# Reading a Protein Interface: A Minibinder Against a DUF2004 Domain Protein

The target is a DUF2004 domain-containing protein from Bacteroidaceae, and the binder is a 66-residue minibinder.

Target sequence: MKTQVTHLGMIDSENRQQSYGARIQLDGKEVYVDLNFYTLRPDASGWAEVYEDYITHLAEHRRTVETALRRDFEKGGIVRKYIDCHLKELPSSILEKMLAPAPPSLSPEERLLSLLSLKRIGLYPGDDAYAVWDYTPGWQYTDQLIVGNTDEAGKLEYVSWES

Starting binder sequence: MKIRLRISDGERFAIITDNGDDREIRVDDELYLQLKELLKKTPDGTVYPVKFPDGPEPYPFEVERD

Here is the predicted structure of the unmutated complex.
């Protein structure tokens, strides 16, 4: 059975090998959103309603995720470790280029934190980490990601550093 | 079939090993991120030949299990 959903069009959720994606505008910036069915459990129903509710509240969920990234940084968590590692390990010529868009009045740590930019939101019906929010300061500088993982309601489950 | 990911000179690649033969394909940022999560979410040995939107011809592949 095929179901029409916002942004992604006609979805055949019975084909678990198919994923769907589109570029959308979120808070005035282009973000890629994709929907993946390889995590859908055999007894799951109502995936389309969960999707539409999540999409309707994307801006709220973004604020939740980004607040959690800042809190994790302030508590010395994985975001802080990610930032400290990059500031310590990258060549200074790369750091200069990477940090240049951020105000020089900020500390290097605050500059890099401000430059973590959302690139993609992945949606995985049936998984406890329903939504995966991928952040990078730029692929040209690092292949390492900071990832926010939320449930279906947008509640933060955990933050991870992924390579 | 096995897949792994590589970045070289700022470009992203998926390396597909099928019966000992390697094939390297260039992937865009979106496909790279989707493959990264696929590898993370399918560690249990389940074969998922996944077709991604706007990509090159779909390639059947399974998640590497060690």
């Amino acid at each position: 059975m095929k179901t029409q959903v916002t942004h992604l069009g006609m979805i055949d959720s019975e084909n678990r090998q198919q994923s769907y994606g589109a570029r959308i505008q979120l808070d005035g910036k282009e973000v890629y959103v994709d929907l993946n069915f390889y995590t859908l459990r055999p007894d799951a129903s109502g995936w389309a309603e969960v999707y539409e509710d999540y999409i309707t509240h994307l801006a709220e969920h973004r604020r939740t995720v980004e607040t959690a990234l800042r809190r994790d940084f302030e508590k010395g968590g994985i975001v802080r470790k990610y930032i400290d590692c990059h500031l310590k390990e990258l060549p200074s010529s790369i750091l200069e280029k990477m940090l240049a868009p951020a105000p020089p009045s900020l500390s290097p740590e605050e500059r890099l934190l401000s430059l973590l930019s959302l690139k993609r939101i992945g949606l995985y019906p049936g998984d406890d980490a329903y939504a995966v929010w991928d952040y990078t300061p730029g692929w040209q500088y690092t292949d390492q990601l900071i990832v926010g993982n939320t449930d279906e309601a947008g509640k933060l489950e955990y933050v991870s550093w992924e390579s | 079939m096995k897949i792994r990911l590589r970045i070289s000179d700022g470009e992203r690649f998926a390396i597909i090993t099928d019966n000992g033969d390697d094939r390297e394909i260039r992937v865009d940022d979106e496909l790279y991120l989707q493959l990264k999560e696929l590898l993370k979410k399918t560690p249990d040995g389940t074969v998922y030949p996944v077709k991604f939107p706007d990509g090159p011809e779909p390639y059947p592949f399974e998640v590497e299990r060690d």

Every structure, contact and binding effect described here is computed; nobody has made or tested any of these binders.

## The helix face and its charges

Round 1 introduces Leu33Pro + Glu37Asp + Tyr48Met + Lys51Phe. Leu33, on the binder's helix, packs against target Arg120, Asp134, Trp139 and Leu145. Glu37, one turn further along, touches target Tyr124 and Val132 but sits near target Glu162, which carries the same charge. Tyr48, on strand 4, rests on target Tyr38, and Lys51, in the loop after it, lies against target Gln18. The combination is expected to be a much weaker binder, and the model no longer finds a reliable placement on the target. Proline fits poorly inside a helix, which may contribute, but four mutations arrived together and none can be blamed alone. The starting design remains the current lead.

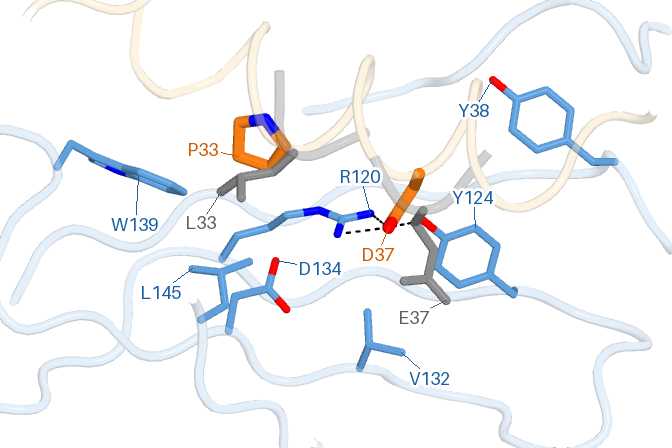
Close-up of Leu33Pro and Glu37Asp, with old side chains in gray, new ones in orange and target residues in blue, including Arg120, Val132, Asp134, Trp139 and Leu145. The close-ups each come from a single predicted structure, whose polar contacts are dashed; a bond that most other predictions lack is treated as absent in the text.

Round 2 tests Arg23Leu + Lys36Arg. Arg23, on strand 3, has no steady contact with the target. Lys36, on the helix, packs on target Leu145, Glu162 and Ser163, and its side chain hydrogen bonds to the backbone of Ser163. The calculation strongly disfavors the pair, and no dependable pose survives. Arginine keeps lysine's positive charge, so a change of charge at position 36 cannot be the explanation; the contacts leave the cause open. The lead is unchanged.

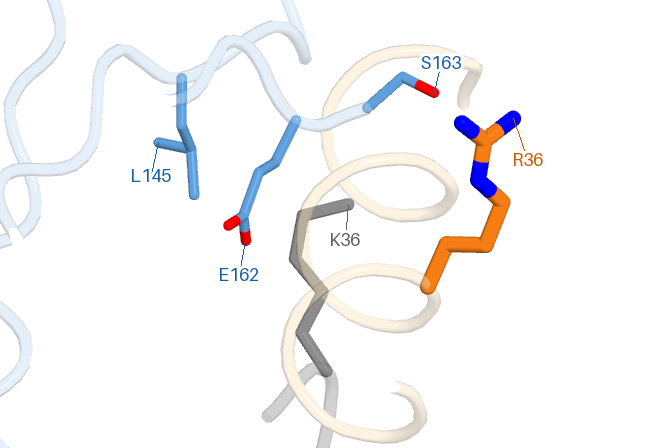
Close-up of Lys36Arg, laid onto the earlier design's pose, with target Leu145, Glu162 and Ser163.

Round 3 combines Arg4Ser + Asp29Glu. Arg4, on strand 1, makes no steady target contact, while Asp29, near the start of the helix, packs on target Trp139. Glutamate keeps the negative charge of aspartate on a longer side chain. The prediction is a large loss, again without a trustworthy pose. The contacts do not explain it, and the two mutations cannot be separated here. The lead stays as it was.

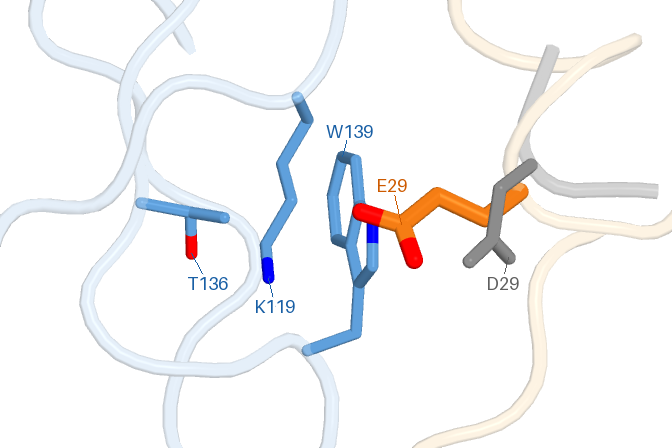
Close-up of Asp29Glu, laid onto the earlier design's pose, with target Lys119, Thr136 and Trp139.

Round 4 brings Ile15Val + Asp29Glu + Glu37Gln + Tyr59Phe. Positions 15 and 59, on strands 2 and 5, have no steady target contact. Asp29 packs on target Trp139, and Glu37 touches Tyr124 and Val132 close to the like-charged Glu162. This set is favored by the calculation, so all four mutations carry forward into a new lead. Glu29 now packs on target Lys119 as well as Trp139 and hydrogen bonds to Trp139. Gln37 keeps its packing on Tyr124 and Val132. Elsewhere, binder Ile7 loses its contact with Trp139. Removing a negative charge from the neighborhood of Glu162 probably helps, though the gain belongs to the set. Glu29 also appeared in the losing pair of Round 3, so its effect may depend on its companions.

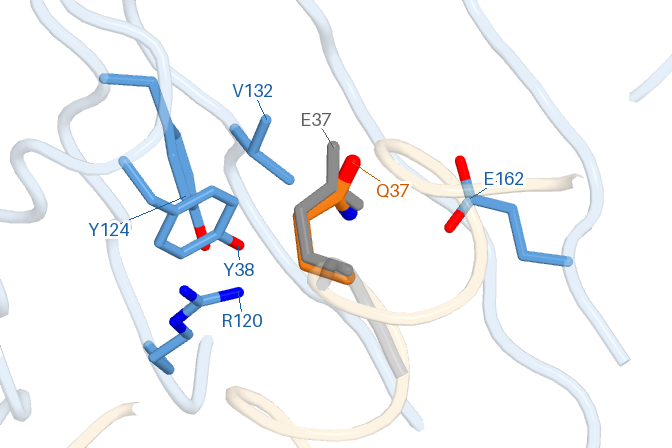
Close-up of Glu37Gln with target Tyr124, Val132 and Glu162 among the residues drawn.

## The end of the helix, its center and strand 4

Round 5 makes one mutation, Lys41Tyr. Near the end of the helix, Lys41 packs on target Tyr38, Thr39 and Tyr124 and forms a salt bridge with target Asp127. On its own, this substitution is a large predicted loss, and the pose becomes unreliable. Tyrosine is aromatic and might seem at home beside two tyrosines, but it has no positive charge to pair with Asp127, which is the likely reason. The lead keeps Lys41.

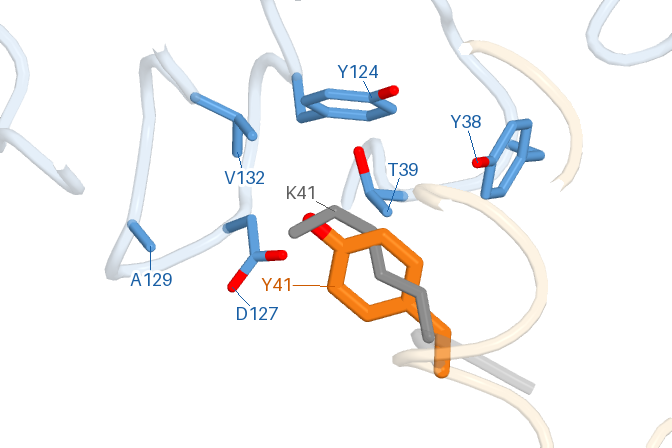
Close-up of Lys41Tyr, laid onto the earlier design's pose, with target Tyr38, Thr39, Tyr124 and Asp127 among the residues drawn.

Round 6 pairs Leu33Tyr + Pro49Thr. Leu33 packs on target Arg120, Asp134, Trp139 and Leu145; Pro49, on strand 4, packs on target Gln17. The result is expected to be a weaker binder, by a plain margin rather than a large one. Tyr33 keeps Trp139 and Leu145 and gains a side-chain hydrogen bond to the backbone of Asp143, but loses Arg120 and Asp134. Thr49 exchanges its packing for backbone hydrogen bonds with target Gln17 and Ser19. The whole pose shifts: binder Asp28 gains a salt bridge with target Arg23, while Glu29 loses both Lys119 and its hydrogen bond to Trp139. The larger, more polar tyrosine may suit this spot less well than leucine, although Pro49Thr could share the cost. The lead does not change.

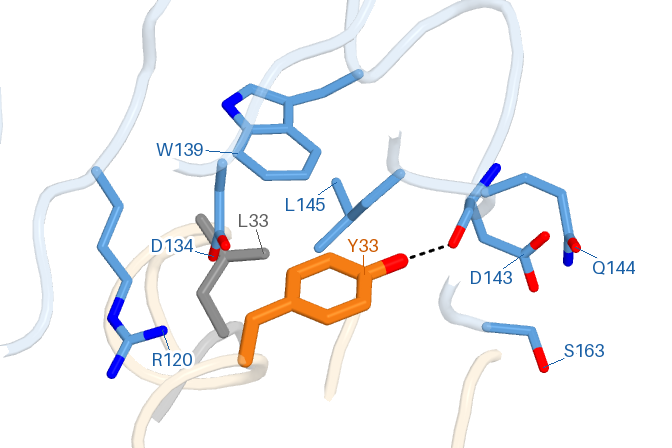
Close-up of Leu33Tyr with target Arg120, Asp134, Trp139, Asp143 and Leu145 among the residues drawn.

Round 7 is another single mutation, Val50Ala. Val50, on strand 4, only grazes target Gln17, Ser19 and Tyr38. The calculation disfavors alanine heavily, and no firm pose remains. Such light contacts do not account for a loss this large. Alanine is smaller, so the missing bulk may matter in some way the contacts do not show. Val50 stays in the lead.

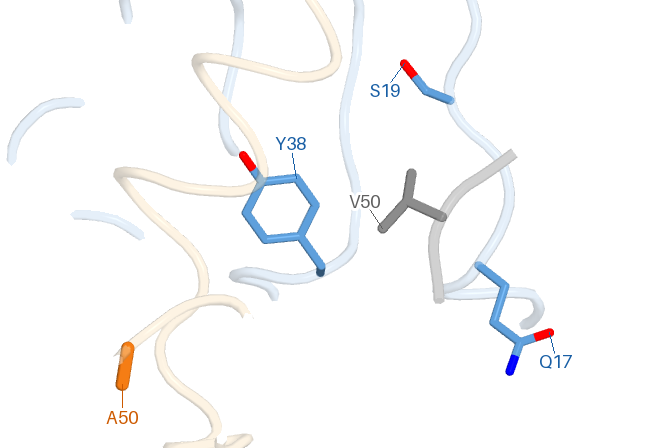
Close-up of Val50Ala, laid onto the earlier design's pose, with target Gln17, Ser19 and Tyr38.

## Several contacts at once

Round 8 joins Tyr32Phe + Lys36Met + Phe52Pro + Pro53Met. On the helix, Tyr32 packs on target Trp139, while Lys36 packs on Leu145 and hydrogen bonds to the backbone of Ser163. In the loop, Phe52 touches target Ser19, and Pro53 touches Ser19 and Tyr20. Together the mutations give a much weaker predicted binder with no settled pose. Methionine lacks lysine's charged, hydrogen-bonding end, one possible part of the loss, but the four effects remain tangled. The lead is retained.

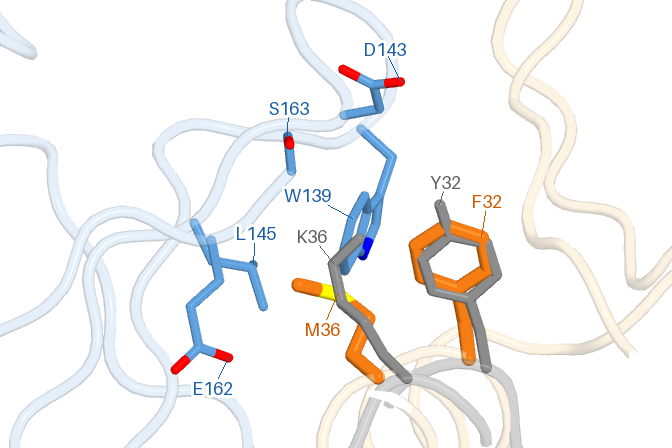
Close-up of Tyr32Phe and Lys36Met, laid onto the earlier design's pose, with target Trp139, Leu145, Glu162 and Ser163 among the residues drawn.

Round 9 offers Lys36Arg + Gln37His + Lys41Arg + Lys51Arg. Lys36 and Lys41 have the contacts already described. Gln37 packs on target Tyr124 and Val132, and the backbone of Lys51 hydrogen bonds with target Gln17, Gln18 and Ser19. The combination is strongly disfavored, and the pose is lost. All three arginines preserve the positive charge, so loss of charge at those positions is not the answer, and the contacts do not identify another. The lead holds.

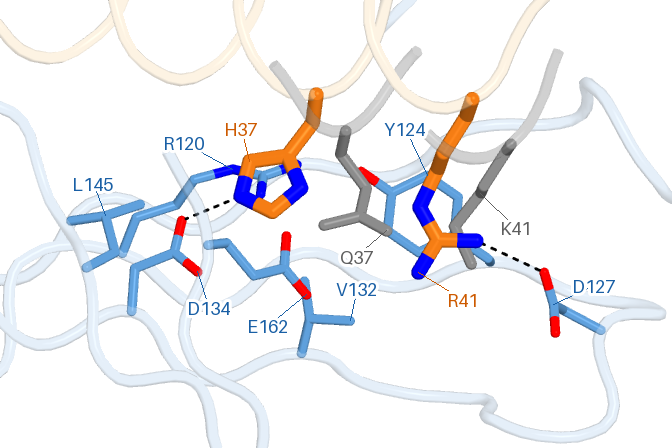
Close-up of Gln37His and Lys41Arg with target Tyr124, Asp127, Val132 and Glu162 among the residues drawn.

Round 10 groups Glu30Asp + Lys40Met + Lys41Tyr + Lys51Trp. Glu30, on the helix, forms a salt bridge with target Arg23 and packs on target Tyr32. Lys40 forms a salt bridge with target Glu162 and hydrogen bonds to target Tyr158. Lys41 pairs with target Asp127, and Lys51 keeps its backbone bonds to target residues 17 to 19. A large predicted loss follows, with no credible pose. Met40 and Tyr41 both give up positive charges that face acidic target residues, a likely contribution; Lys41Tyr was already costly alone. The lead stands.

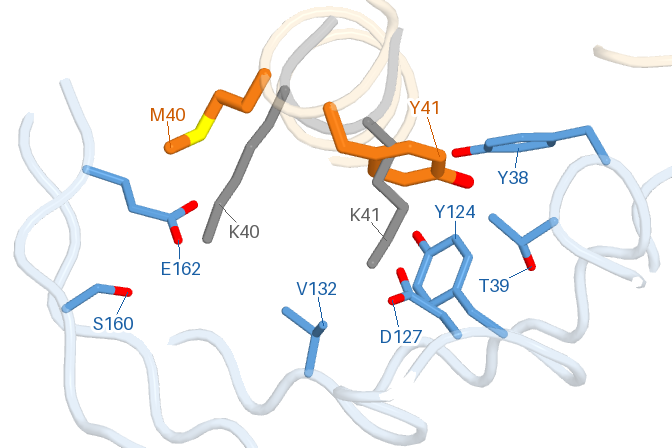
Close-up of Lys40Met and Lys41Tyr, laid onto the earlier design's pose, with target Tyr38, Tyr124, Asp127 and Glu162 among the residues drawn.

## Position 36 and the strands beside the helix

Round 11 changes only Lys36His. In the lead, Lys36 packs on target Leu145, and its side chain hydrogen bonds to the backbone of Ser163. Histidine is expected to make a stronger binder, and it becomes part of the new lead. His36 packs on Leu145, Glu162 and Ser163 and hydrogen bonds to Glu162, while binder Ile7 regains its contact with Trp139. The likely benefit is a side chain that serves as both a packing surface and a polar partner for Glu162.

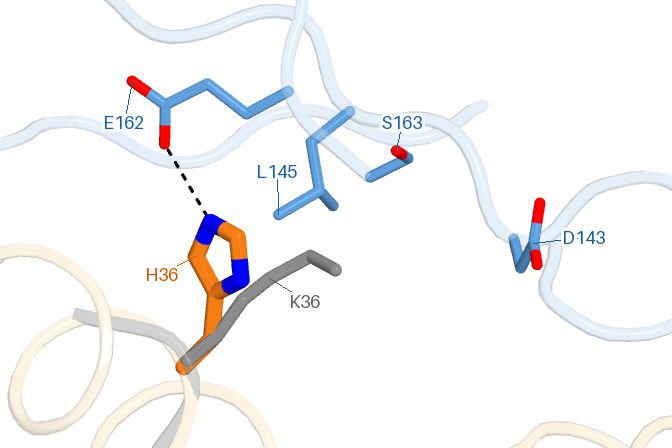
Close-up of Lys36His with target Asp143, Leu145, Glu162 and Ser163.

Round 12 tries Arg12Glu + Pro49Phe. Arg12, on strand 2, packs on target Trp139, and Pro49 packs on target Gln17. The pair is a large predicted loss, and the model cannot place it with confidence. One mutation reverses a charge and the other adds an aromatic ring, but the contacts do not show which matters more. The lead is kept.

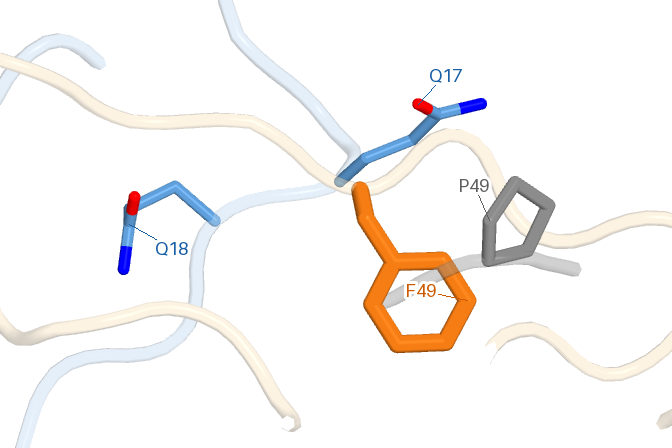
Close-up of Pro49Phe, laid onto the earlier design's pose, with target Gln17 and Gln18.

Round 13 assembles Ile7Leu + Glu30Gln + Gln34Asp + His36Arg. Ile7, on strand 1, packs on target Trp139 and Asp143. Glu30 holds its salt bridge with target Arg23. Gln34 hydrogen bonds to target Ser19 and packs on target Asp34, and His36 covers target Leu145, Glu162 and Ser163. The calculation disfavors the set by a wide margin, and the pose dissolves. Binder Asp34 would bring a negative charge close to the target's own Asp34, a plausible source of repulsion, though not an isolated one. The lead is untouched.

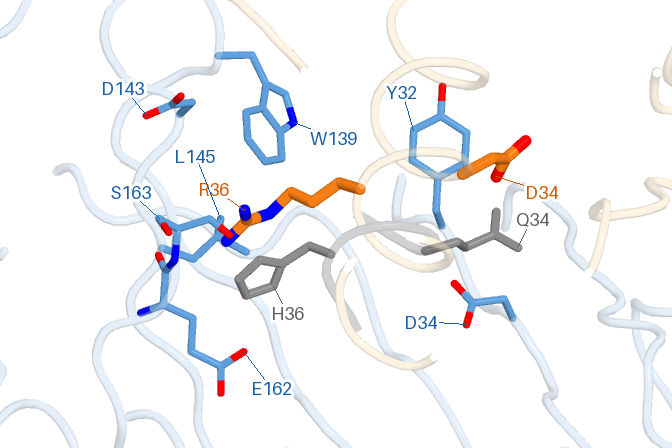
Close-up of Gln34Asp and His36Arg with target Asp34, Leu145, Glu162 and Ser163 among the residues drawn.

## The Trp139 contact and the strands

Round 14 applies Arg12Leu + Phe61Ile + Arg65Lys. Arg12 packs on target Trp139; positions 61 and 65, on strand 5 and in the final loop, have no steady target contact. The trio is a predicted gain and becomes the lead. Leu12 still packs on Trp139. On strand 4, the backbone of Val47 now hydrogen bonds to target Gln17, and the side chain of Tyr48 does so to the backbone of Gln17. A nonpolar leucine plausibly suits the aromatic surface of Trp139, but the mutations are not separated.

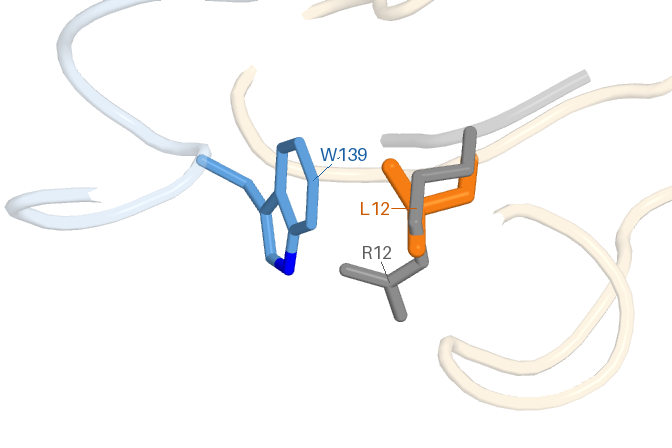
Close-up of Arg12Leu with target Trp139.

Round 15 returns to position 36 with His36Arg alone. His36 packs on target Leu145, Glu162 and Ser163 and hydrogen bonds to Glu162. The predicted binding is essentially unchanged, so the lead keeps histidine. Arg36 holds the same three packing contacts and replaces the hydrogen bond with a salt bridge to Glu162. Either side chain offers Glu162 a polar partner, which probably explains the tie. Arginine is therefore tolerated here, at least in this lead.

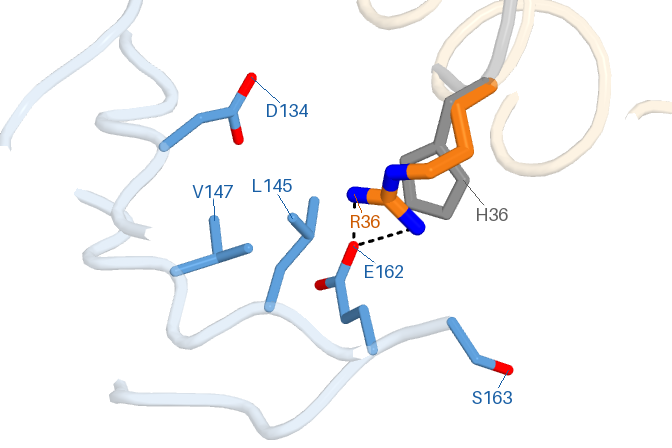
Close-up of His36Arg with target Asp134, Leu145, Val147, Glu162 and Ser163.

Round 16 unites Ile7Val + Gly55Tyr. Ile7 packs on target Trp139 and Asp143, and Gly55, in a loop, has no steady target contact. The calculation favors the pair, and both mutations enter the lead. Val7 keeps both of Ile7's contacts, Tyr55 still reaches nothing steadily, and binder Lys41 now packs on target Thr39. These small changes do not really explain the gain.

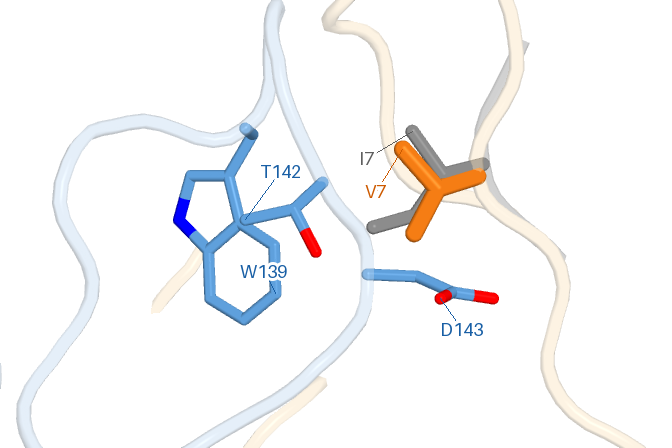
Close-up of Ile7Val with target Trp139, Thr142 and Asp143.

Round 17 tests Leu33Asn + Gln37His + Leu38Phe + Val47Phe. Leu33 packs on target Arg120, Asp134, Trp139 and Leu145. Gln37 packs on target Tyr124 and Val132 and hydrogen bonds to Glu162. Leu38 packs on target Tyr38 and bonds to it through its backbone, and Val47 makes its backbone bond to Gln17. This version is expected to be a far weaker binder. Asn33 touches only Arg120. His37 gains hydrogen bonds to Arg120 and Asp134 but gives up its bond to Glu162 and its packing on Tyr124. Phe38 preserves both contacts with Tyr38, whereas Phe47 has no steady contact. Polar asparagine is a poor replacement for leucine's nonpolar packing, a probable factor among four. The lead survives.

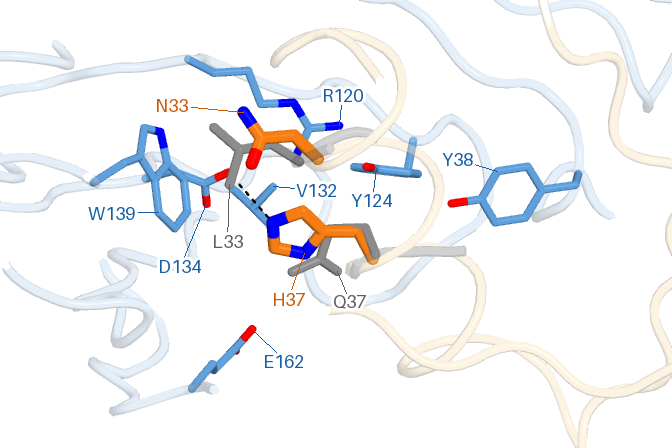
Close-up of Leu33Asn and Gln37His with target Arg120, Tyr124, Val132, Asp134, Trp139 and Glu162 among the residues drawn.

The best design overall is the lead from Round 16, predicted to be a far stronger binder than the starting design. It carries Ile7Val, Arg12Leu, Ile15Val, Asp29Glu, Lys36His, Glu37Gln, Gly55Tyr, Tyr59Phe, Phe61Ile and Arg65Lys.

Final binder sequence: MKIRLRVSDGELFAVITDNGDDREIRVDEELYLQLHQLLKKTPDGTVYPVKFPDYPEPFPIEVEKD

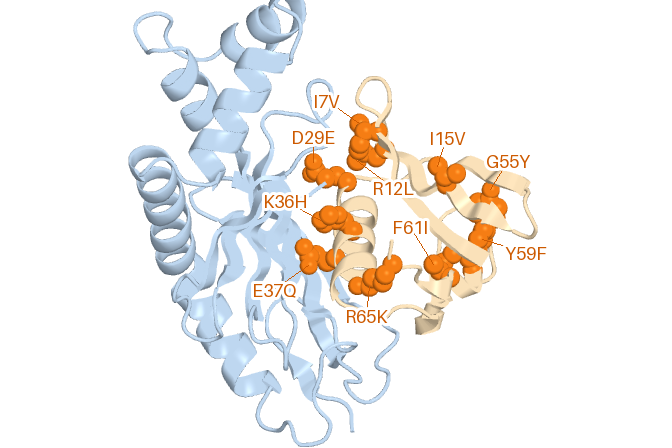
The whole final complex, with the target in pale blue, the binder in pale orange and the side chains that differ from the start as orange spheres.

## What this target wants from a binder

The predictions favor a helix that carries most of the interface, with strands supporting it. At its center, position 33 favors leucine against target Trp139 and Leu145; proline, tyrosine and asparagine all appear in losing sets, though never alone. Around Trp139, the best design also places Val7, Leu12, Glu29 and Tyr32.

Charge should complement the target's. Lys41, facing target Asp127, has the clearest support, because tyrosine alone is a large predicted loss. Lys40 facing Glu162 and Glu30 facing Arg23 follow the same logic, with evidence only from combined mutations. Position 36 favors histidine over lysine, with arginine about equal to histidine in a later lead. At position 37, neutral glutamine is favored as part of a set, and at 34 glutamine avoids placing a negative charge beside target Asp34.

On strand 4, the predictions favor keeping Val50, whose change to alanine is costly for reasons the contacts leave unclear. Pro49, Val47 and Tyr48 also look best left alone, though their replacements were tested only in company. The clearest thing to avoid is losing the positive charge near Asp127. With less certainty, the predictions also advise against added negative charge near Asp34 or Glu162, and against polar or helix-breaking replacements at Leu33.